# Reshaping a minibinder against Peptidase M23

The target was Peptidase M23 from the Bacteroidota/Chlorobiota group.

Target sequence: MKKFLLFILISLFHFSYDIKAQAVSRLSDSRIMQDNTRDRAIRNTKLLNEMRLDENQKERLRSVNGMFDVLISGLRKDVKRMRLEIELEKLNDDIDDNKIYGLYDKIANTQAAIWKETFKKEQEIKFILNERQLLMHEKIRMRNQRDDTRLKPNYKRE

Starting binder, the first template: DDDDDEEEEEEEEEEELEALHRKLQVQFIREQMQEAMDEVSNGGNVKEIAEDLEFMFMYFKLYEFDEDDDDLKEVLDELDKMLRELKAKIKASS

Here is the predicted structure of the unmutated complex.
């Protein structure tokens, strides 16, 4: 009777409220990610400034970045090209299995080269820095690793 | 089978979040460059502005650069060009 209508209206109100709360939460999460990305850049740029890099160190770091960025980018493009070559071969009526196996072998070797050059780049950066600067460098790296971990969704724990 | 489906969904979500983070990085750099140009036009201290931008450029090149991110590469190349122009302006005024 009239009490049933009241219960139905109360239930509809709670359902509508839950929908609004979810929408506000999603907007807040997007703004939080934007703020976190900006704060990370600002805070770590300030830490880099506090390293007190001299002009020689700045120039050497630019040179290391330039050299390794070109090299690693070329290797990553090689992997991308070989993955596409595999996909093109798969479209043939008479697939050459040995060609595909050989491309996988080359991809693996190229990926290993990417890992080795990435490690060499880090060693060159560390060689340029003094002991105090190296501690600050590692602080930035560890913060970025922690922040990257926190970007992952946690939907399993709902 | 359920593990495979759940792992694939997690990988897609991680890719979306990483793409959003990189997009926000590019947006941040462009905003800082625009603010710097506005400050220069309004008579701001060009030396201080260039120093702030230089540290931001170095930070992204050292700690955030992804060789596969064409948008980040493009905006950092633009910032490098802007820094060279600002440094030339400072040298001409000394």
């Amino acid at each position: 009777m009239k009490k049933f209508l009241l219960f139905i209206l109360i239930s509809l109100f709670h359902f509508s409220y839950d929908i609004k709360a979810q929408a506000v939460s999603r907007l807040s999460d997007s703004r939080i990610m934007q703020d976190n990305t900006r704060d990370r850049a600002i805070r770590n740029t300030k830490l880099l400034n506090e390293m007190r890099l001299d002009e020689n160190q700045k120039e050497r770091l630019r040179s290391v970045n330039g050299m390794f960025d070109v090299l690693i980018s070329g290797l990553r493009k090689d992997v991308k090209r070989m993955r596409l070559e595999i996909e093109l071969e798969k479209l043939n009526d008479d697939i050459d299995d040995n060609k595909i196996y050989g491309l996988y072998d080359k991809i693996a070797n190229t990926q290993a080269a990417i890992w080795k050059e990435t490690f060499k780049k880090e060693q060159e950066i560390k060689f340029i820095l003094n002991e105090r600067q190296l501690l600050m460098h590692e602080k930035i790296r560890m913060r970025n690793q922690r922040d990257d971990t926190r970007l992952k969704p946690n939907y399993k724990r709902e | 089978d359920d593990d495979d489906d759940e792992e694939e969904e997690e990988e897609e979500e991680e890719e979306e979040l990483e793409a959003l983070h990189r997009k926000l990085q590019v947006q941040f750099i462009r905003e800082q460059m625009q603010e710097a140009m506005d400050e220069v036009s309004n008579g701001g201290n060009v030396k201080e502005i260039a120093e702030d931008l230089e540290f931001m450029f170095m930070y992204f090149k050292l700690y955030e650069f992804d060789e596969d991110d064409d948008d980040l590469k493009e905006v950092l190349d633009e910032l490098d060009k802007m820094l060279r122009e600002l440094k030339a302006k400072i040298k001409a005024s000394s």

Every structure and binding effect described here was computed, and none was measured.

## 1. L24G, F28W, E54L, F57I

Together, L24G, F28W, E54L and F57I were predicted to weaken binding greatly. Binder Leu24 had rested against target Met33, Gln34 and Thr37, whereas glycine only grazed Thr37. Ile57 lost target Arg62, although Trp28 kept the old partners and Leu54 met target Lys58. The missing leucine side chain and glycine's poor fit in helices were plausible causes, but no swap was isolated.

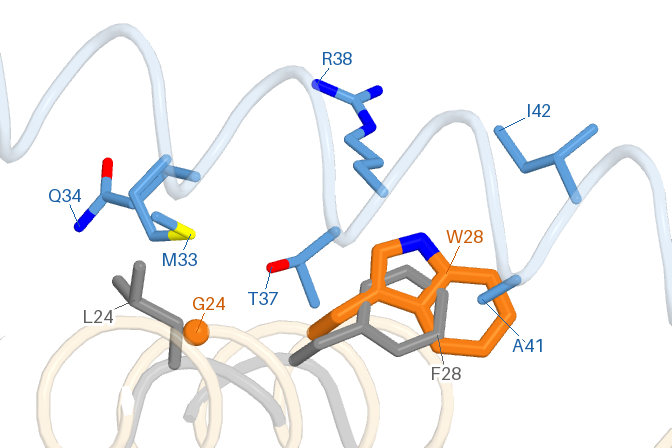
F28W and L24G near target Met33, Gln34, Thr37 and Arg38, with old side chains gray, new ones orange and target residues blue. The close-ups each come from a single predicted structure, whose polar contacts are dashed; the text follows the consensus of the predictions, so the two can differ.

## 2. F28L

On its own, F28L weakened predicted binding. The phenylalanine on the binder's first helix had spanned target Arg38, Ala41 and Ile42, while leucine reached only Arg38. The ring's breadth apparently mattered for covering that nonpolar patch.

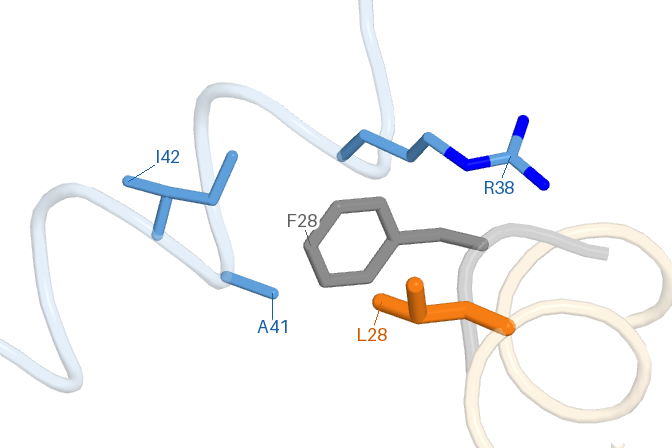
F28L beside target Arg38, Ala41 and Ile42.

## 3. E13V, Q32Y, M56S, F65Y

The design with E13V, Q32Y, M56S and F65Y was expected to bind more weakly than the template. Binder Val13 found target Tyr155 and Tyr65 stayed against target Asp69, while positions 32 and 56 remained marginal. Elsewhere, binder Phe57 left target Arg62. These contacts pointed to no clear culprit.

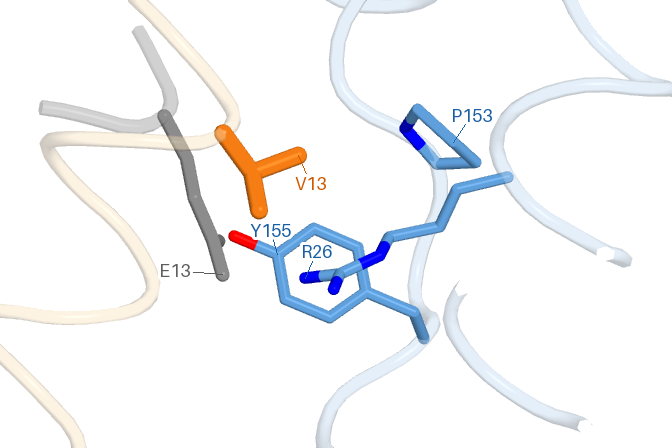
E13V with target Arg26, Pro153 and Tyr155.

## 4. Q25L, Q27R, E31D, E67Q

Combining Q25L, Q27R, E31D and E67Q was predicted to weaken binding. Binder Asp31, shorter than glutamate, lost the salt bridge to target Arg38. In the binder's loop, Gln67 traded a salt bridge with target Arg76 for a hydrogen bond to Asp69 and contact with Ile72. Leu25 settled against target Thr37, but the lost charge pairs may have outweighed such gains.

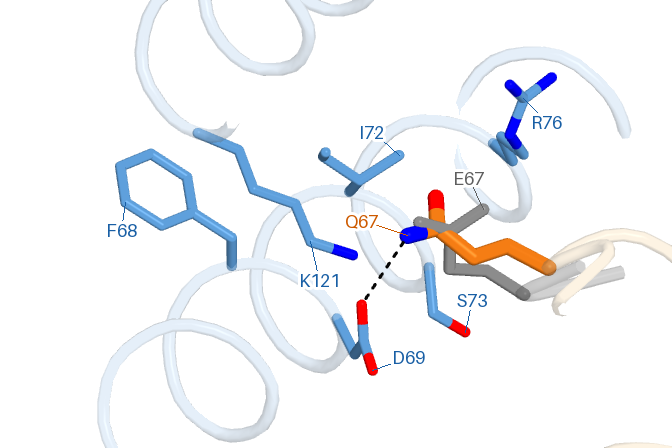
E67Q among target Asp69, Ile72, Ser73 and Arg76.

## 5. F60L

The single swap F60L sharply weakened modelled binding. Phe60, on the binder's second helix, had touched target Ala41, and leucine held no lasting contact. Binder His21, Phe28 and Phe57 also lost packing, suggesting that this ring had braced the wider interface.

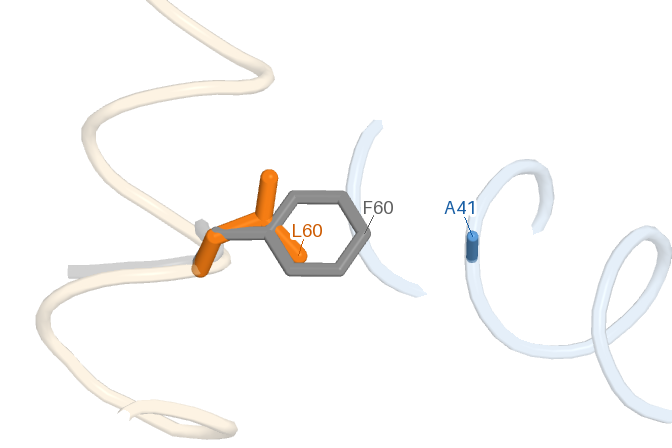
F60L next to target Ala41.

## 6. E6L, F55A, D68E, D71E

E6L, F55A, D68E and D71E were predicted to strengthen binding, and this design became the template. Binder Ala55 kept target Asn49 but gave up Leu48 and Lys58, while binder Glu54 gained a salt bridge to that lysine. Removing the ring perhaps made room for the pairing, although the credit could not be assigned to one swap. Glu68 only skimmed the target, positions 6 and 71 stayed clear of it, and binder Lys61 lost its salt bridge to target Asp69.

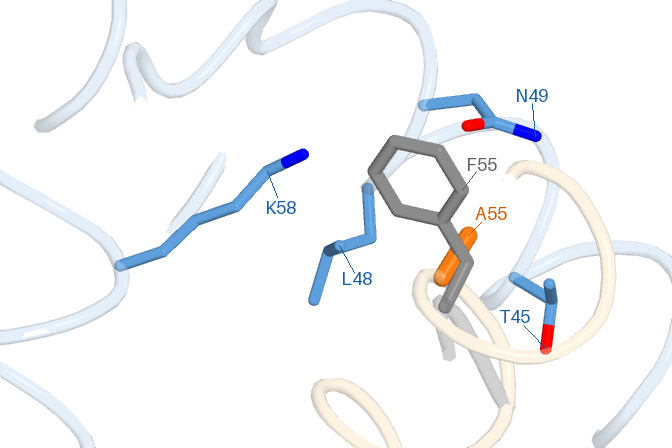
F55A with target Thr45, Leu48, Asn49 and Lys58.

## 7. E10R, E14A, E51D, F65Q

With E10R, E14A, E51D and F65Q, predicted binding stayed about the same, so the template was kept. Binder position 14 loosened from target Lys152, and position 65 from target Asp69, which suggested that neither contact carried much weight. The other swaps lay off the interface.

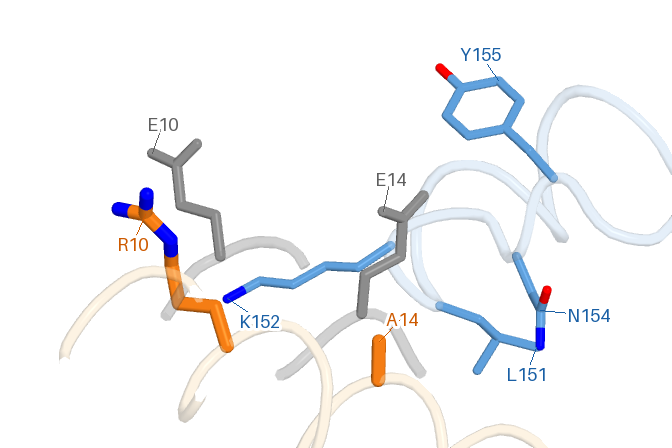
E14A and E10R near target Leu151, Lys152 and Tyr155.

## 8. E14L, F28W, F57H, F60V

E14L, F28W, F57H and F60V brought a large drop in computed binding. Binder Leu14 still met target Lys152, but Trp28 lost target Ile42, His57 lost target Arg62, and Val60 lost target Ala41. Given the earlier F60L result, removing that ring was a likely contributor.

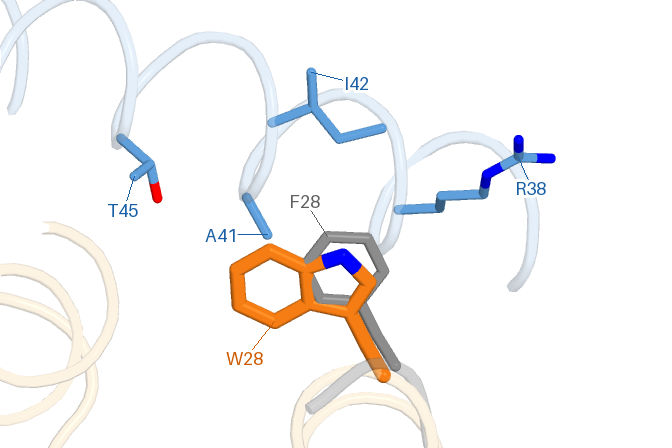
F28W beside target Arg38, Ala41, Ile42 and Thr45.

## 9. K61M

K61M alone was predicted to strengthen binding and was carried into the template. Binder Lys61 had offered only a backbone hydrogen bond to target Asn65. Methionine lay against target Leu61, Arg62 and Asn65, and binder Met58 regained target Lys58. A flexible, uncharged chain probably suited the leucine and the arginine's hydrocarbon stem, without bringing another positive charge near it.

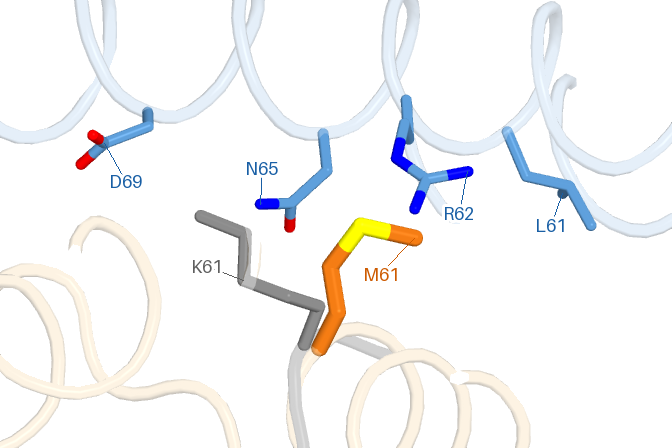
K61M among target Leu61, Arg62, Asn65 and Asp69.

## 10. E10N, H21N, E54D, L62Q

The swaps E10N, H21N, E54D and L62Q weakened predicted binding. Binder Asn21 preserved the hydrogen bond to target Thr37 but lost the histidine's packing. Asp54 remained paired with target Lys58 and let go of Arg62. Gln62 exchanged nonpolar contact with target Leu61 and Ile125 for a hydrogen bond to Asn65. Any of these losses could have outweighed Asn10's new contact with target Tyr155.

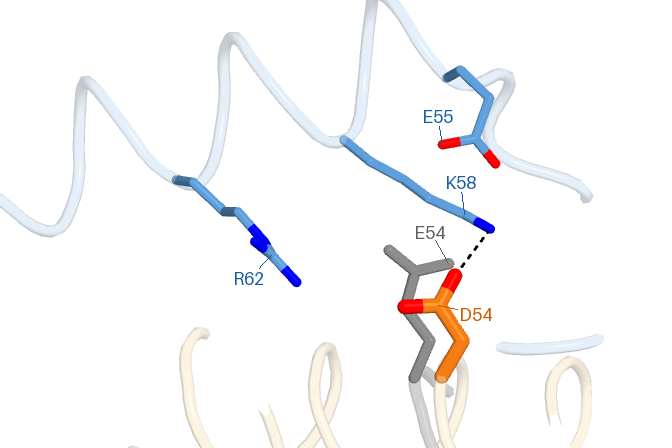
E54D with target Glu55, Lys58 and Arg62.

## 11. L20T

L20T left expected binding essentially unchanged and was not adopted. Binder Leu20 had touched target Ser30 and Met33, and threonine retained only Met33. The serine contact therefore seemed dispensable.

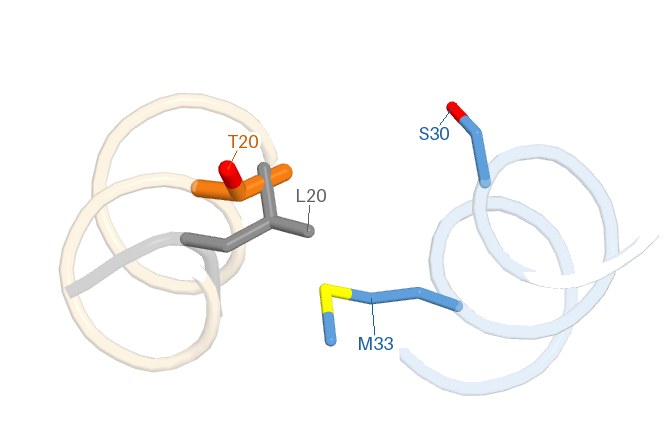
L20T beside target Ser30 and Met33.

## 12. F28L, E54R, Y63W, E64D

F28L, E54R, Y63W and E64D were predicted to weaken binding severely. The binder could not be placed reliably, so only its former contacts offered clues. Its Glu54 had paired with target Lys58 and Arg62, which would probably repel an arginine. Its Tyr63 had hydrogen-bonded to target His137, and its Glu64 had paired with target Arg40. F28L had already been unfavorable alone.

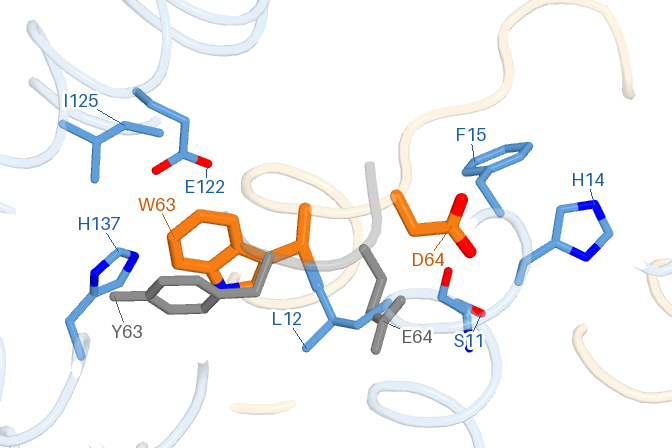
Y63W and E64D with target residues including Phe15, Glu122, Ile125 and His137.

## 13. L17W, E54W, A55Q, Y63Q

After L17W, E54W, A55Q and Y63Q, modelled binding was far weaker, again without a trustworthy arrangement of the complex. Tryptophan removed the charge behind binder Glu54's salt bridges, and glutamine removed the Tyr63 ring that had lain against target His137, Ile140 and Arg141. Both unplaced designs altered positions 54 and 63, which hinted at their importance without proving it.

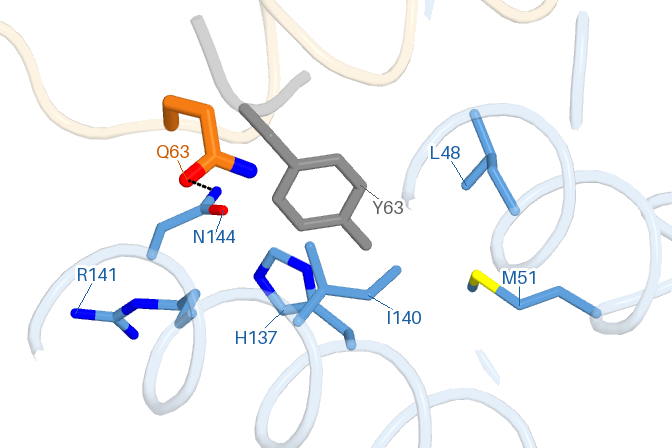
Y63Q near target His137, Ile140, Arg141 and Asn144.

## 14. D5I

D5I made no appreciable difference to predicted binding, and the template stood. Near the start of the binder's first helix, neither side chain engaged the target.

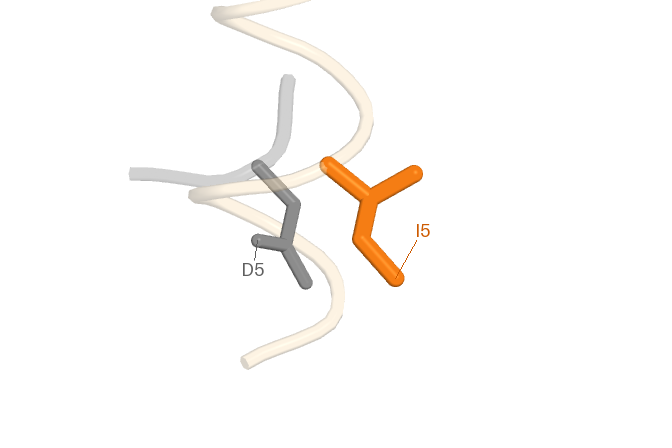
D5I, with no target residue close enough to be drawn.

## 15. L20M, F28M, E67M, K73E

The combination of L20M, F28M, E67M and K73E was predicted to weaken binding. Binder Met20 lost target Ser30, and Met28 lost target Ile42. Met67 gave up a salt bridge to target Lys121, while Glu73 reversed the charge that had paired with target Asp69. Reduced packing and broken charge pairs may both have contributed.

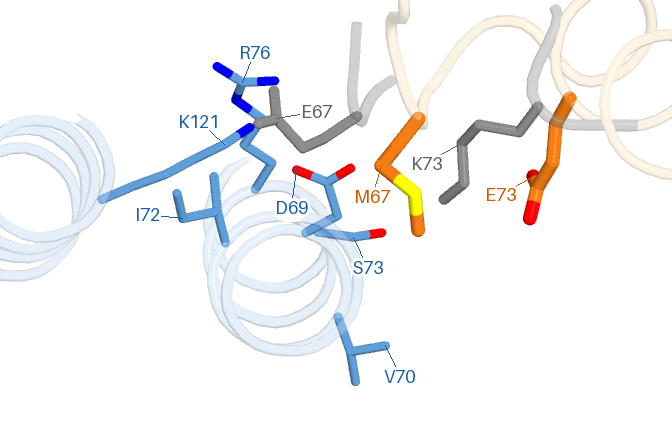
E67M and K73E near target Asp69, Ile72, Ser73 and Lys121.

## What the predictions favored

The best design overall was design 9, which carried E6L, F55A, D68E and D71E along with K61M.

Final sequence: DDDDDLEEEEEEEEEELEALHRKLQVQFIREQMQEAMDEVSNGGNVKEIAEDLEAMFMYFMLYEFDEEDDELKEVLDELDKMLRELKAKIKASS

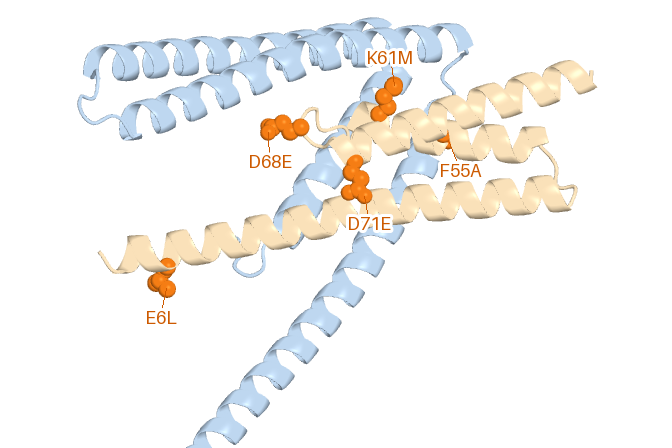
The final complex, with the target pale blue, the binder pale orange and side chains that differ from the start as orange spheres.

The clearest lessons came from single swaps. The predictions favored phenylalanine at binder positions 28 and 60, around target Ala41, and methionine over lysine at binder position 61, against target Leu61 and Arg62.

Combined swaps gave more tentative support to binder Leu24 and Leu62 for nonpolar packing, His21 and Tyr63 for rings that also hydrogen-bond, and a small residue at 55. They also favored glutamates at binder positions 31, 54, 64 and 67, facing the target's arginines and lysines. Binder positions 5 and 20 tolerated the swaps tried.

The changes to avoid, by these predictions, were replacing the rings at 28 and 60 with smaller side chains and, less certainly, stripping away the leucine packing or shortening, neutralizing or reversing the charged side chains that paired with the target.